The target was ATP-dependent RNA helicase DHX8-like isoform X1 from Hydra vulgaris.

Target sequence: MEELRQLEFLSLLSKVCTELENHLKINDKTLAEFIIMLASKSKTVKGFKSQLYKNGAEFPDSLILNLHRLTKHLHPVCPSKREVSVLY

Starting nanobody sequence: QVQLVESGGGLVQAGDSLRLACAASGITSSINIMGWFRQAPGKEREYIARIRWSDGSTYYADSVKGRYTISRDNAKNTAYLQMNSLKPEDTANYYCAASSTGFPGTFLFRLAYWGQGTQVTVSS

The two are predicted to dock like this:
């Protein structure tokens, strides 16, 4: 059960990294993890965009929509807090 | 490496103006964009303005739009933040940031250099 949730999170992380590279030419795993965390706290795409802008991430609307869909469609579950801090 | 030093903060009254400066030193040819954040006690850091080095294009948060103006002096590797019509809610520690990526909104942690901050206090 915990291994499956970790694999689902790593799959999501990989897809978010791909979107960031395709749109922005940014290859940064820590940035991808931060974006997933912001998305998990936001119920709407408008709320997600607001959180991104507050953190200085002025992403194009198409990227924001793709990231929102990825995080909501896959229903990401963070690993235990200890495992997440090791990943960072 | 790039070092950023903020200056120009201080104590002022509501309605006053201040001009902050952020001077960059070190390997400054890698800087493509500079910006300002602020953080009030007990609140999250707020992204408030940035300027792209190459074309001077700007962004302002709604909370400061129309009152703040960001500018640059490429020869001095310095960004300026002109703050007008200051309000008590503008009281915060103001941080300068610089990034080499050239993409807007890439001031996140490991992608940016940060200054130490300069305090702005606006009394009513």
């Amino acid at each position: 059960m915990e291994e499956l949730r970790q694999l689902e999170f790593l799959s999501l992380l990989s897809k978010v990294c791909t979107e960031l590279e395709n749109h922005l030419k940014i290859n940064d795993k820590t940035l991808a993890e931060f974006i997933i965390m912001l998305a998990s706290k936001s119920k709407t795409v408008k709320g997600f965009k607001s959180q991104l802008y507050k953190n200085g991430a002025e992403f194009p609307d198409s990227l924001i929509l793709n990231l929102h869909r990825l995080t909501k469609h896959l229903h990401p579950v963070c690993p235990s807090k200890r495992e997440v801090s090791v990943l960072y | 490496q790039v070092q950023l030093v903020e200056s120009g903060g201080g104590l002022v009254q509501a309605g006053d103006s201040l001009r902050l400066a952020c001077a960059a030193s070190g390997i400054t040819s890698s800087i493509n964009i500079m910006g300002w954040f602020r953080q009030a006690p007990g609140k999250e850091r707020e992204y408030i303005a940035r300027i792209r080095w190459s074309d001077g294009s700007t962004y302002y948060a709604d909370s400061v739009k129309g009152r703040y103006t960001i500018s640059r002096d490429n020869a001095k590797n310095t960004a300026y933040l002109q703050m007008n019509s200051l309000k008590p809610e503008d009281t915060a520690n103001y941080y300068c940031a610089a990034s080499s990526t050239g993409f807007p909104g890439t001031f996140l942690f490991r992608l940016a250099y940060w200054g130490q901050g300069t305090q702005v206090t606006v009394s009513s």

All structures here were computed, and every binding outcome was inferred from them rather than measured.

The first variant, L108A, shortened a leucine in the binder's CDR3 loop that rested against target L31. When it was modeled, the complex was destabilized, and the starting design remained the running best. The binder could no longer be placed reliably, which suggested that the starting pose depended on that nonpolar contact.

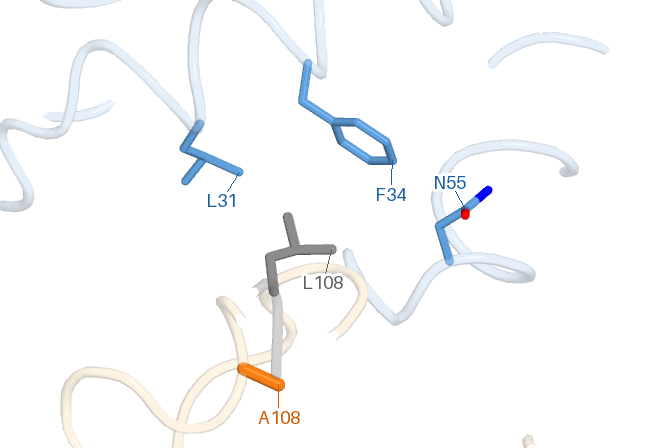
L108A is shown near target L31, F34 and N55, with the old side chain in gray, the new one in orange and target residues in blue. In every panel, a dashed line is a polar contact in that particular model; the description keeps to bonds found in a majority of the models.

P104L+G105F changed two neighbors in CDR3. The proline had no steady contact, and the glycine only grazed target G56 and E58. According to the prediction, this variant bound better, and it became the running best. The pose shifted, and F105 settled against target I26, L31, G56, A57 and F59, while L104 only brushed N55 and G56. Binder F103 gained target I26, E58 and F59, although the losses included the backbone hydrogen bond from binder Y47 to target K54. The new ring probably helped by burying a largely nonpolar patch, but the two substitutions were not tested separately.

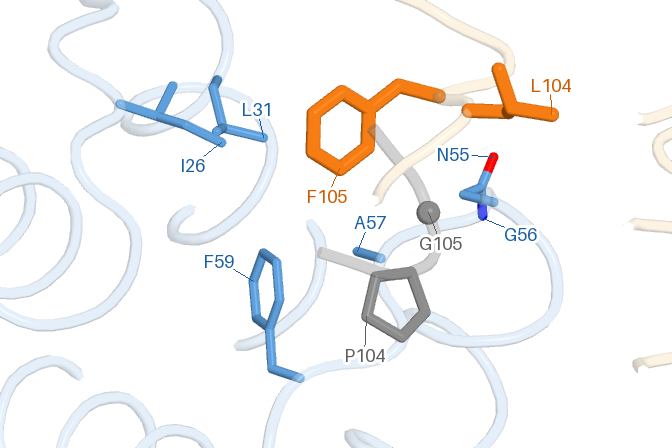
P104L+G105F is shown with target I26, L31, N55, G56, A57 and F59, with the old binder laid onto the new pose.

L104Q put a polar amide in place of the leucine that brushed target N55 and G56. Carrying it, the nanobody was predicted to be a far weaker binder than the running best. No dependable pose emerged. The leucine's faint contacts did not explain so large a loss, though an effect on loop shape was possible.

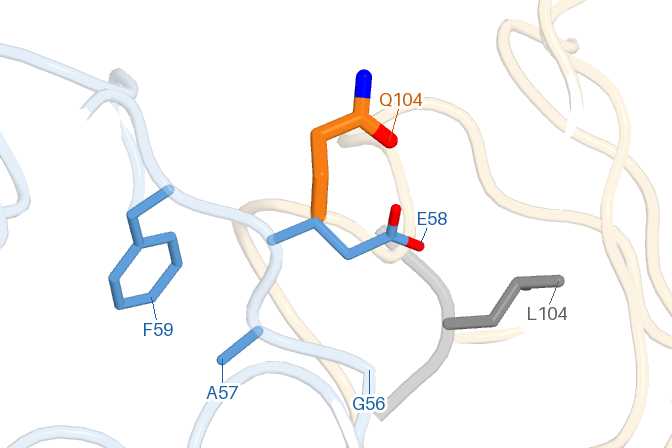
L104Q is laid onto the earlier pose beside target G56, A57, E58 and F59.

R50K exchanged one positive side chain for another in CDR2, where the arginine formed a salt bridge with target E58. In the model, the stability of the complex was essentially unaffected, and R50 was retained. Lysine preserved the bridge, while binder Y47 and Y59 lost contacts around target G56 and E58. The charge pair seemed to matter more than which residue supplied the positive charge.

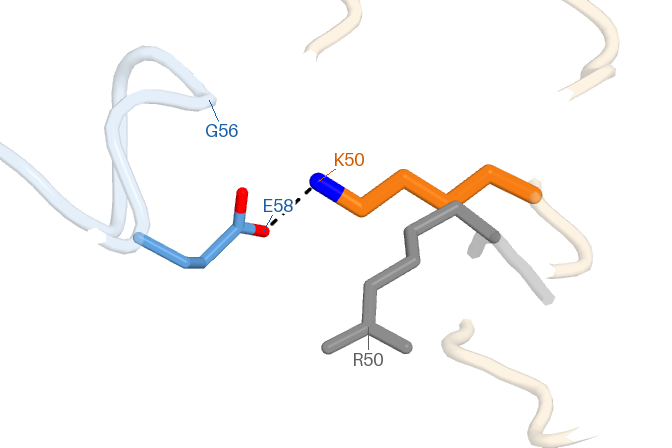
R50K is shown beside target G56 and E58.

R52N+F109R replaced a CDR2 arginine that grazed target E58 and a CDR3 phenylalanine that by then had no steady contact. The prediction had this variant binding better than the running best, and both substitutions were carried forward. Neither new residue made a lasting contact with the target, so the contacts did not explain the gain or show which substitution produced it.

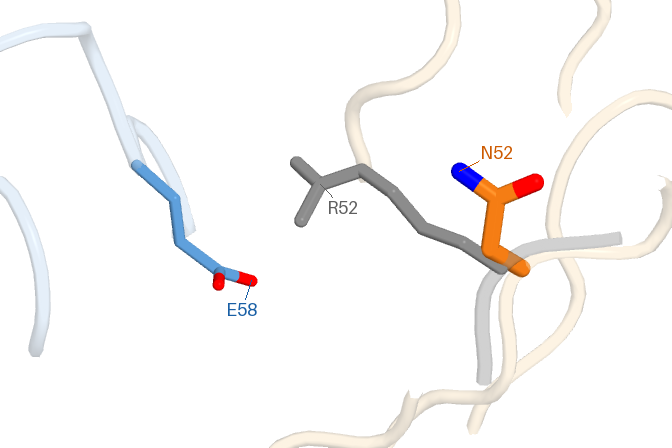
R52N is shown near target E58.

F105W enlarged the CDR3 ring that lay against target I26, L31, G56, A57 and F59. With tryptophan there, the binder was expected to be weaker than the running best. W105 kept all those partners except G56, but binder F103 lost target I26, binder L108 lost target D28, and binder R110 lost its hydrogen bond to target T30. The larger ring probably fitted at its neighbors' expense.

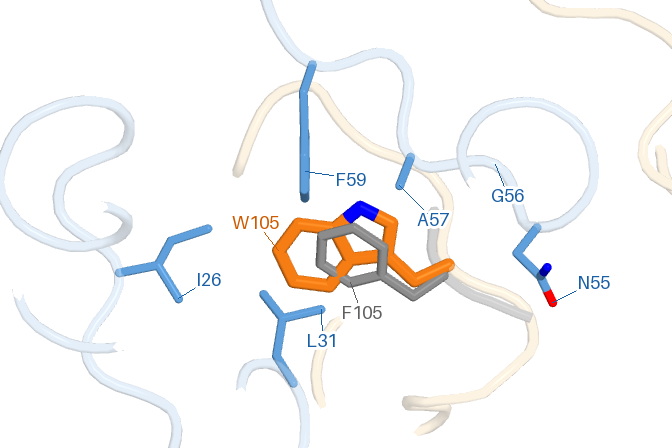
F105W is shown among target I26, L31, N55, G56, A57 and F59.

L104Q+F107L altered both the leucine near target N55 and G56 and a CDR3 phenylalanine that packed against target L31, F34 and N55. When the pair was modeled, the complex was greatly destabilized, and the binder found no reliable position. L104Q alone had done the same, so the effect of F107L could not be read.

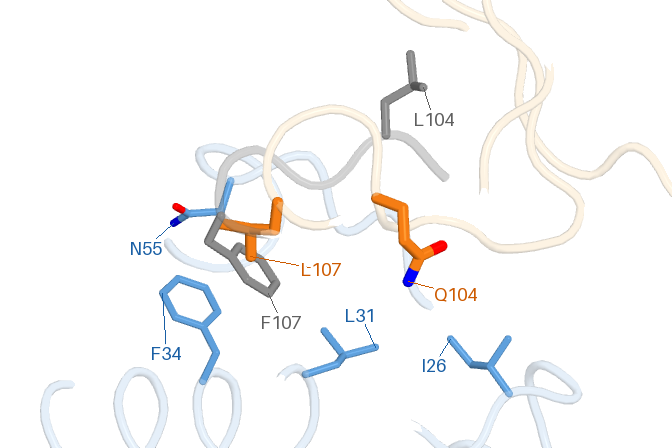
L104Q+F107L is shown with target I26, L31, F34 and N55.

F105V put a small branched side chain in place of the ring covering target I26, L31, G56, A57 and F59. According to the prediction, it bound far worse than the running best. Valine only skimmed target L31, N55, G56 and A57, and binder L108 lost target D28. Nonpolar character was apparently insufficient without the reach to span the patch.

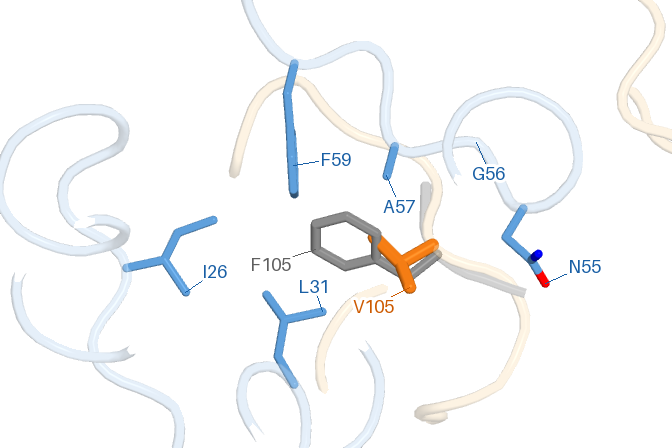
F105V is shown among target I26, L31, N55, G56, A57 and F59.

F105V+T106F replaced the same ring along with the adjacent threonine, which packed against target N55 and shared a backbone hydrogen bond with it. Carrying both, the binder was predicted to be far weaker than the running best. V105 packed only against target A57, and F106 scarcely reached N55, losing the hydrogen bond. Binder F107 also lost N55, while binder L111 gained target I26. The valine alone could have accounted for the outcome.

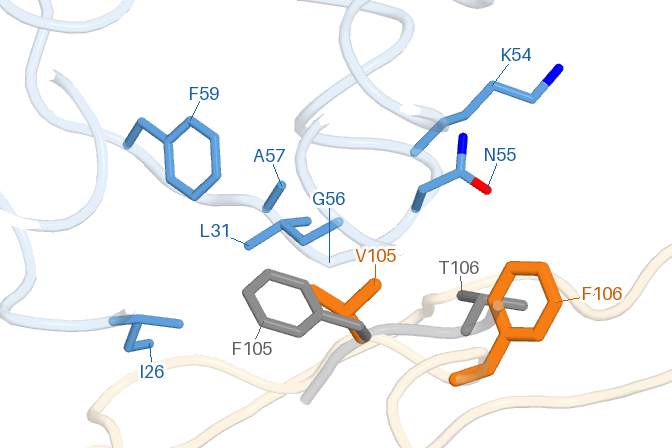
F105V+T106F is shown with target I26, L31, K54, N55, G56, A57 and F59.

T106Y+F107Y placed tyrosines where the threonine held target N55 and the phenylalanine touched target L31, F34 and N55. The modeled complex was destabilized. Y106 kept the backbone hydrogen bond but lost its packing, Y107 retained only F34, and the bond from binder R110 to target T30 disappeared. The added bulk probably sat poorly around N55, though neither substitution could be singled out.

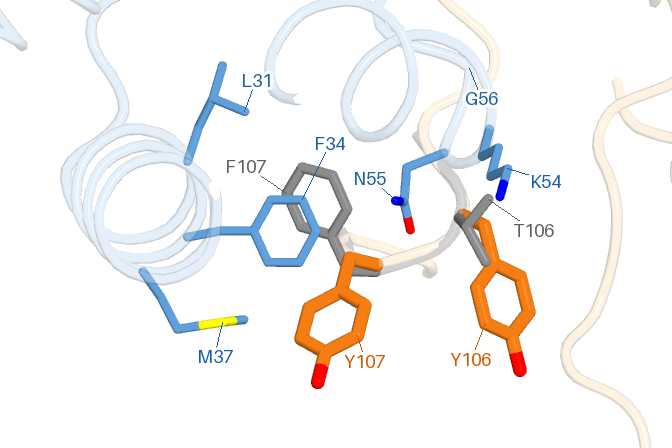
T106Y+F107Y is shown with target L31, F34, M37, K54, N55 and G56.

F103Y+F105W changed two CDR3 rings that shared target I26 and F59, with F103 also touching target L24 and E58. This variant was computed to bind worse than the running best. The pose shifted, leaving Y103 on L24 alone and W105 in glancing contact with target N55, G56 and A57. The patch seemed to suit plain phenyl rings, but F105W had already been unfavorable alone, so the cost of the tyrosine remained uncertain.

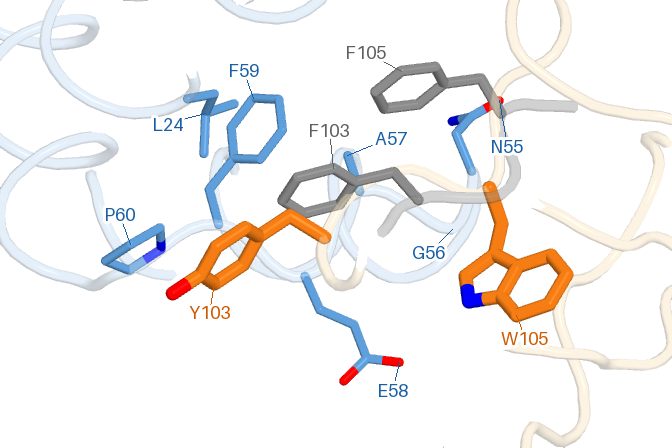
F103Y+F105W is shown with target L24 and the stretch from N55 to P60.

R50K+Y59G changed two CDR2 residues that met target E58, the arginine through its salt bridge and the tyrosine through packing. With both substitutions, the binder was expected to be far weaker than the running best. K50 kept the bridge, but G59 made no steady contact, and binder Y47 and L108 lost target G56 and D28, respectively. Since R50K alone had been neutral, the glycine was the likelier cause, perhaps through lost packing or a looser backbone.

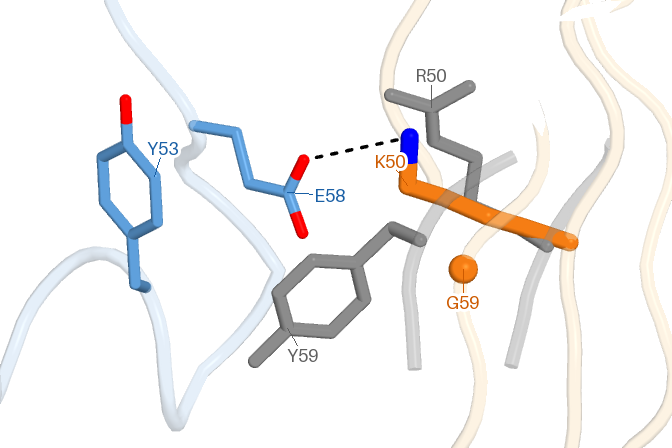
R50K+Y59G is shown beside target Y53 and E58.

R50T put a short, neutral side chain in place of the arginine paired with target E58. When it was modeled, the complex was severely destabilized, with no trustworthy pose. Set beside the tolerated lysine, this suggested that the position needed a long, positively charged side chain to reach the glutamate.

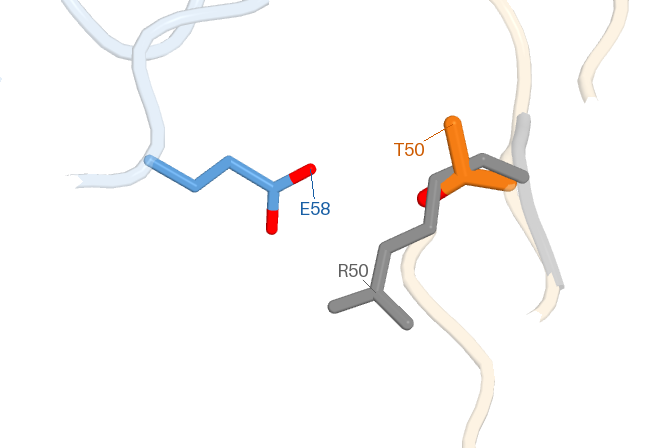
R50T is laid onto the earlier pose beside target E58.

Y59M swapped the tyrosine lying against target E58 for a flexible, nonaromatic residue. According to the prediction, it bound about as well as the running best, which kept Y59. Methionine packed against E58 too, so the position probably needed side-chain bulk more than a ring or a hydroxyl.

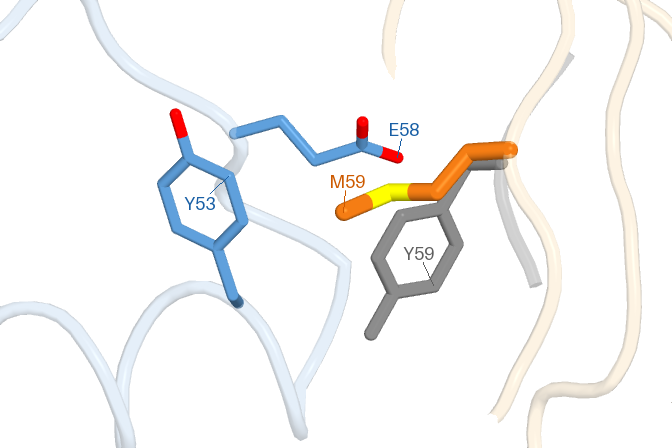
Y59M is shown beside target Y53 and E58.

L111R introduced a charge at a CDR3 leucine that lightly touched target I26 and D28. Carrying it, the nanobody was predicted to be a weaker binder than the running best. R111 formed a salt bridge with D28, while binder R110 lost its hydrogen bond to target T30. The new pair may not have repaid the cost of shedding water or of placing a third consecutive arginine in the loop.

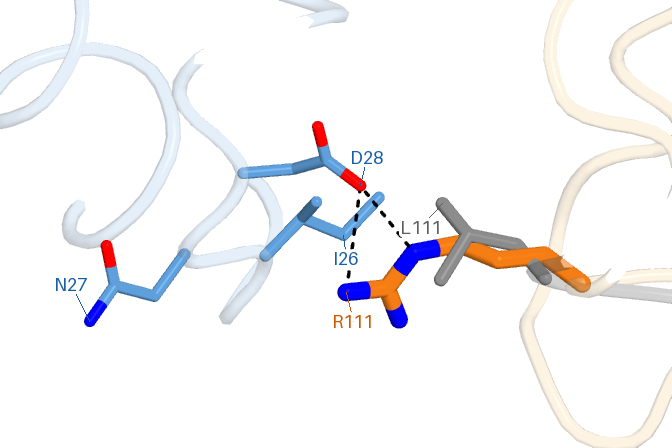
L111R is shown near target I26, N27 and D28.

L108A was tried again, now on a leucine that packed against target D28, T30 and L31. The modeled complex was greatly stabilized, and this variant became the running best. Alanine still touched T30 and L31. Binder Y47 gained packing against target K54 and binder L111 against D28, although binder R110 lost its hydrogen bond to T30. With binder F105 now covering L31, the leucine may have become an obstacle to closer seating, which would explain why the same substitution had hurt the starting design.

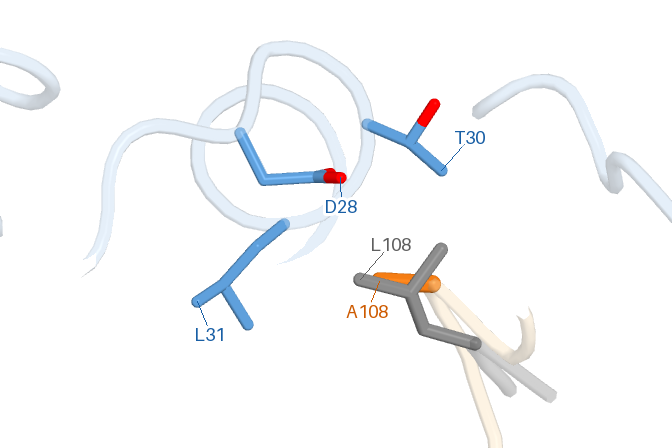
L108A is shown beside target D28, T30 and L31.

F103Q+A108L removed the ring that touched target L24, I26, E58 and F59, and restored leucine where alanine met target T30 and L31. The prediction had this variant binding far worse than the running best. Q103 made no steady contact, and in a shifted pose L108 lay against target L31, F34, N55 and A57, while binder F105 lost I26 and L31. The leucine may have displaced that ring. Because A108L undid a large gain, the share due to F103Q was unclear.

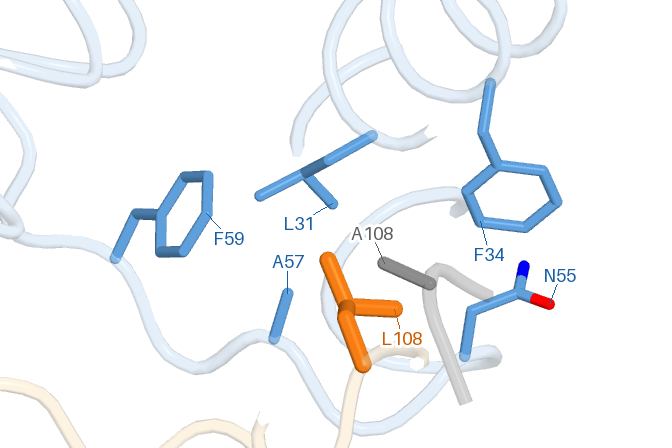
A108L is shown with target L31, F34, N55, A57 and F59, with the old binder laid onto the new pose.

T106F+R109G replaced the threonine, which now held target N55 through packing, the backbone hydrogen bond and a second hydrogen bond, and an arginine with no steady contact. With this pair, the binder was expected to be far weaker than the running best. F106 only grazed N55, binder F105 lost target I26 and G56, and binder A108 lost target T30. Losing the hold on N55 was a plausible cause, but the glycine could also have loosened CDR3.

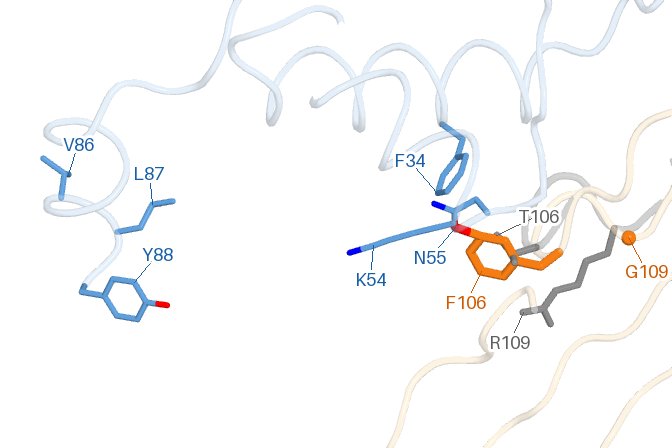
T106F+R109G is shown with target F34, K54, N55, V86, L87 and Y88.

R50I+T106I put isoleucines in place of the arginine bridging to target E58 and the threonine bonded to target N55. When the pair was modeled, the complex was strongly destabilized, and no reliable pose was found. Loss of the charge probably sufficed, as with R50T, so the effect of T106I stayed unresolved.

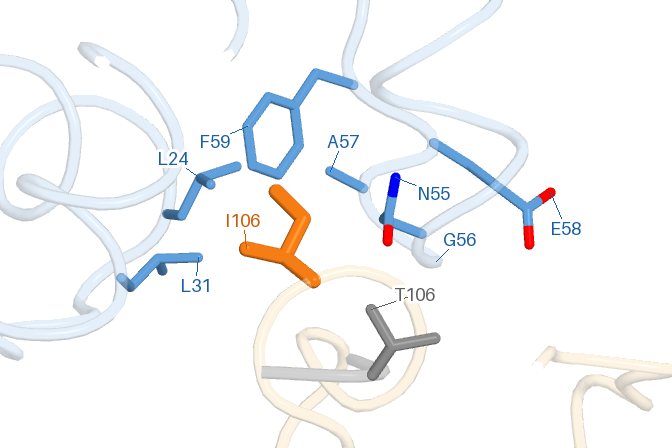
T106I is laid onto the earlier pose near target L24, L31 and the stretch from N55 to F59.

The best design overall carried R52N+P104L+G105F+L108A+F109R and was predicted to bind far better than the starting nanobody, with a confidently modeled interface.

Final sequence: QVQLVESGGGLVQAGDSLRLACAASGITSSINIMGWFRQAPGKEREYIARINWSDGSTYYADSVKGRYTISRDNAKNTAYLQMNSLKPEDTANYYCAASSTGFLFTFARRLAYWGQGTQVTVSS

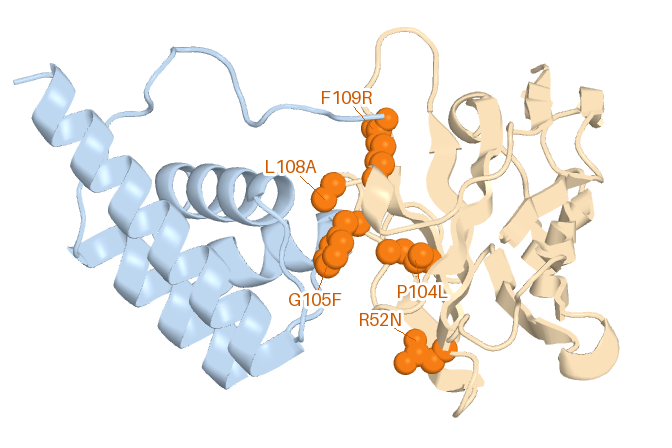
The whole final complex is shown with the target in pale blue, the binder in pale orange and the side chains that differ from the start as orange spheres.

The predictions favored a binder that covered the target's nonpolar patch of L24, I26, L31, A57 and F59 with phenylalanines at CDR3 positions 103 and 105. The evidence was clearest at 105, where tryptophan appeared too large and valine far too small. Once that ring was in place, alanine was much preferred to leucine at 108. Binder T106 held target N55 and binder F107 rested against target F34, although these two, like F103, were only ever changed alongside another residue.

Around target E58, the models favored a long positive side chain at binder position 50, either arginine or lysine, and a substantial one at 59, either tyrosine or methionine. In the final design, framework Y47 added a hydrogen bond to E58, and binder R110 formed a salt bridge with target D28, against which binder L111 packed. The predictions argued against removing the charge at 50, adding one at 111, or placing glutamine at 104, and less directly against glycine at 59 or bulky residues at 106. They also favored retesting a rejected substitution once the pose had changed.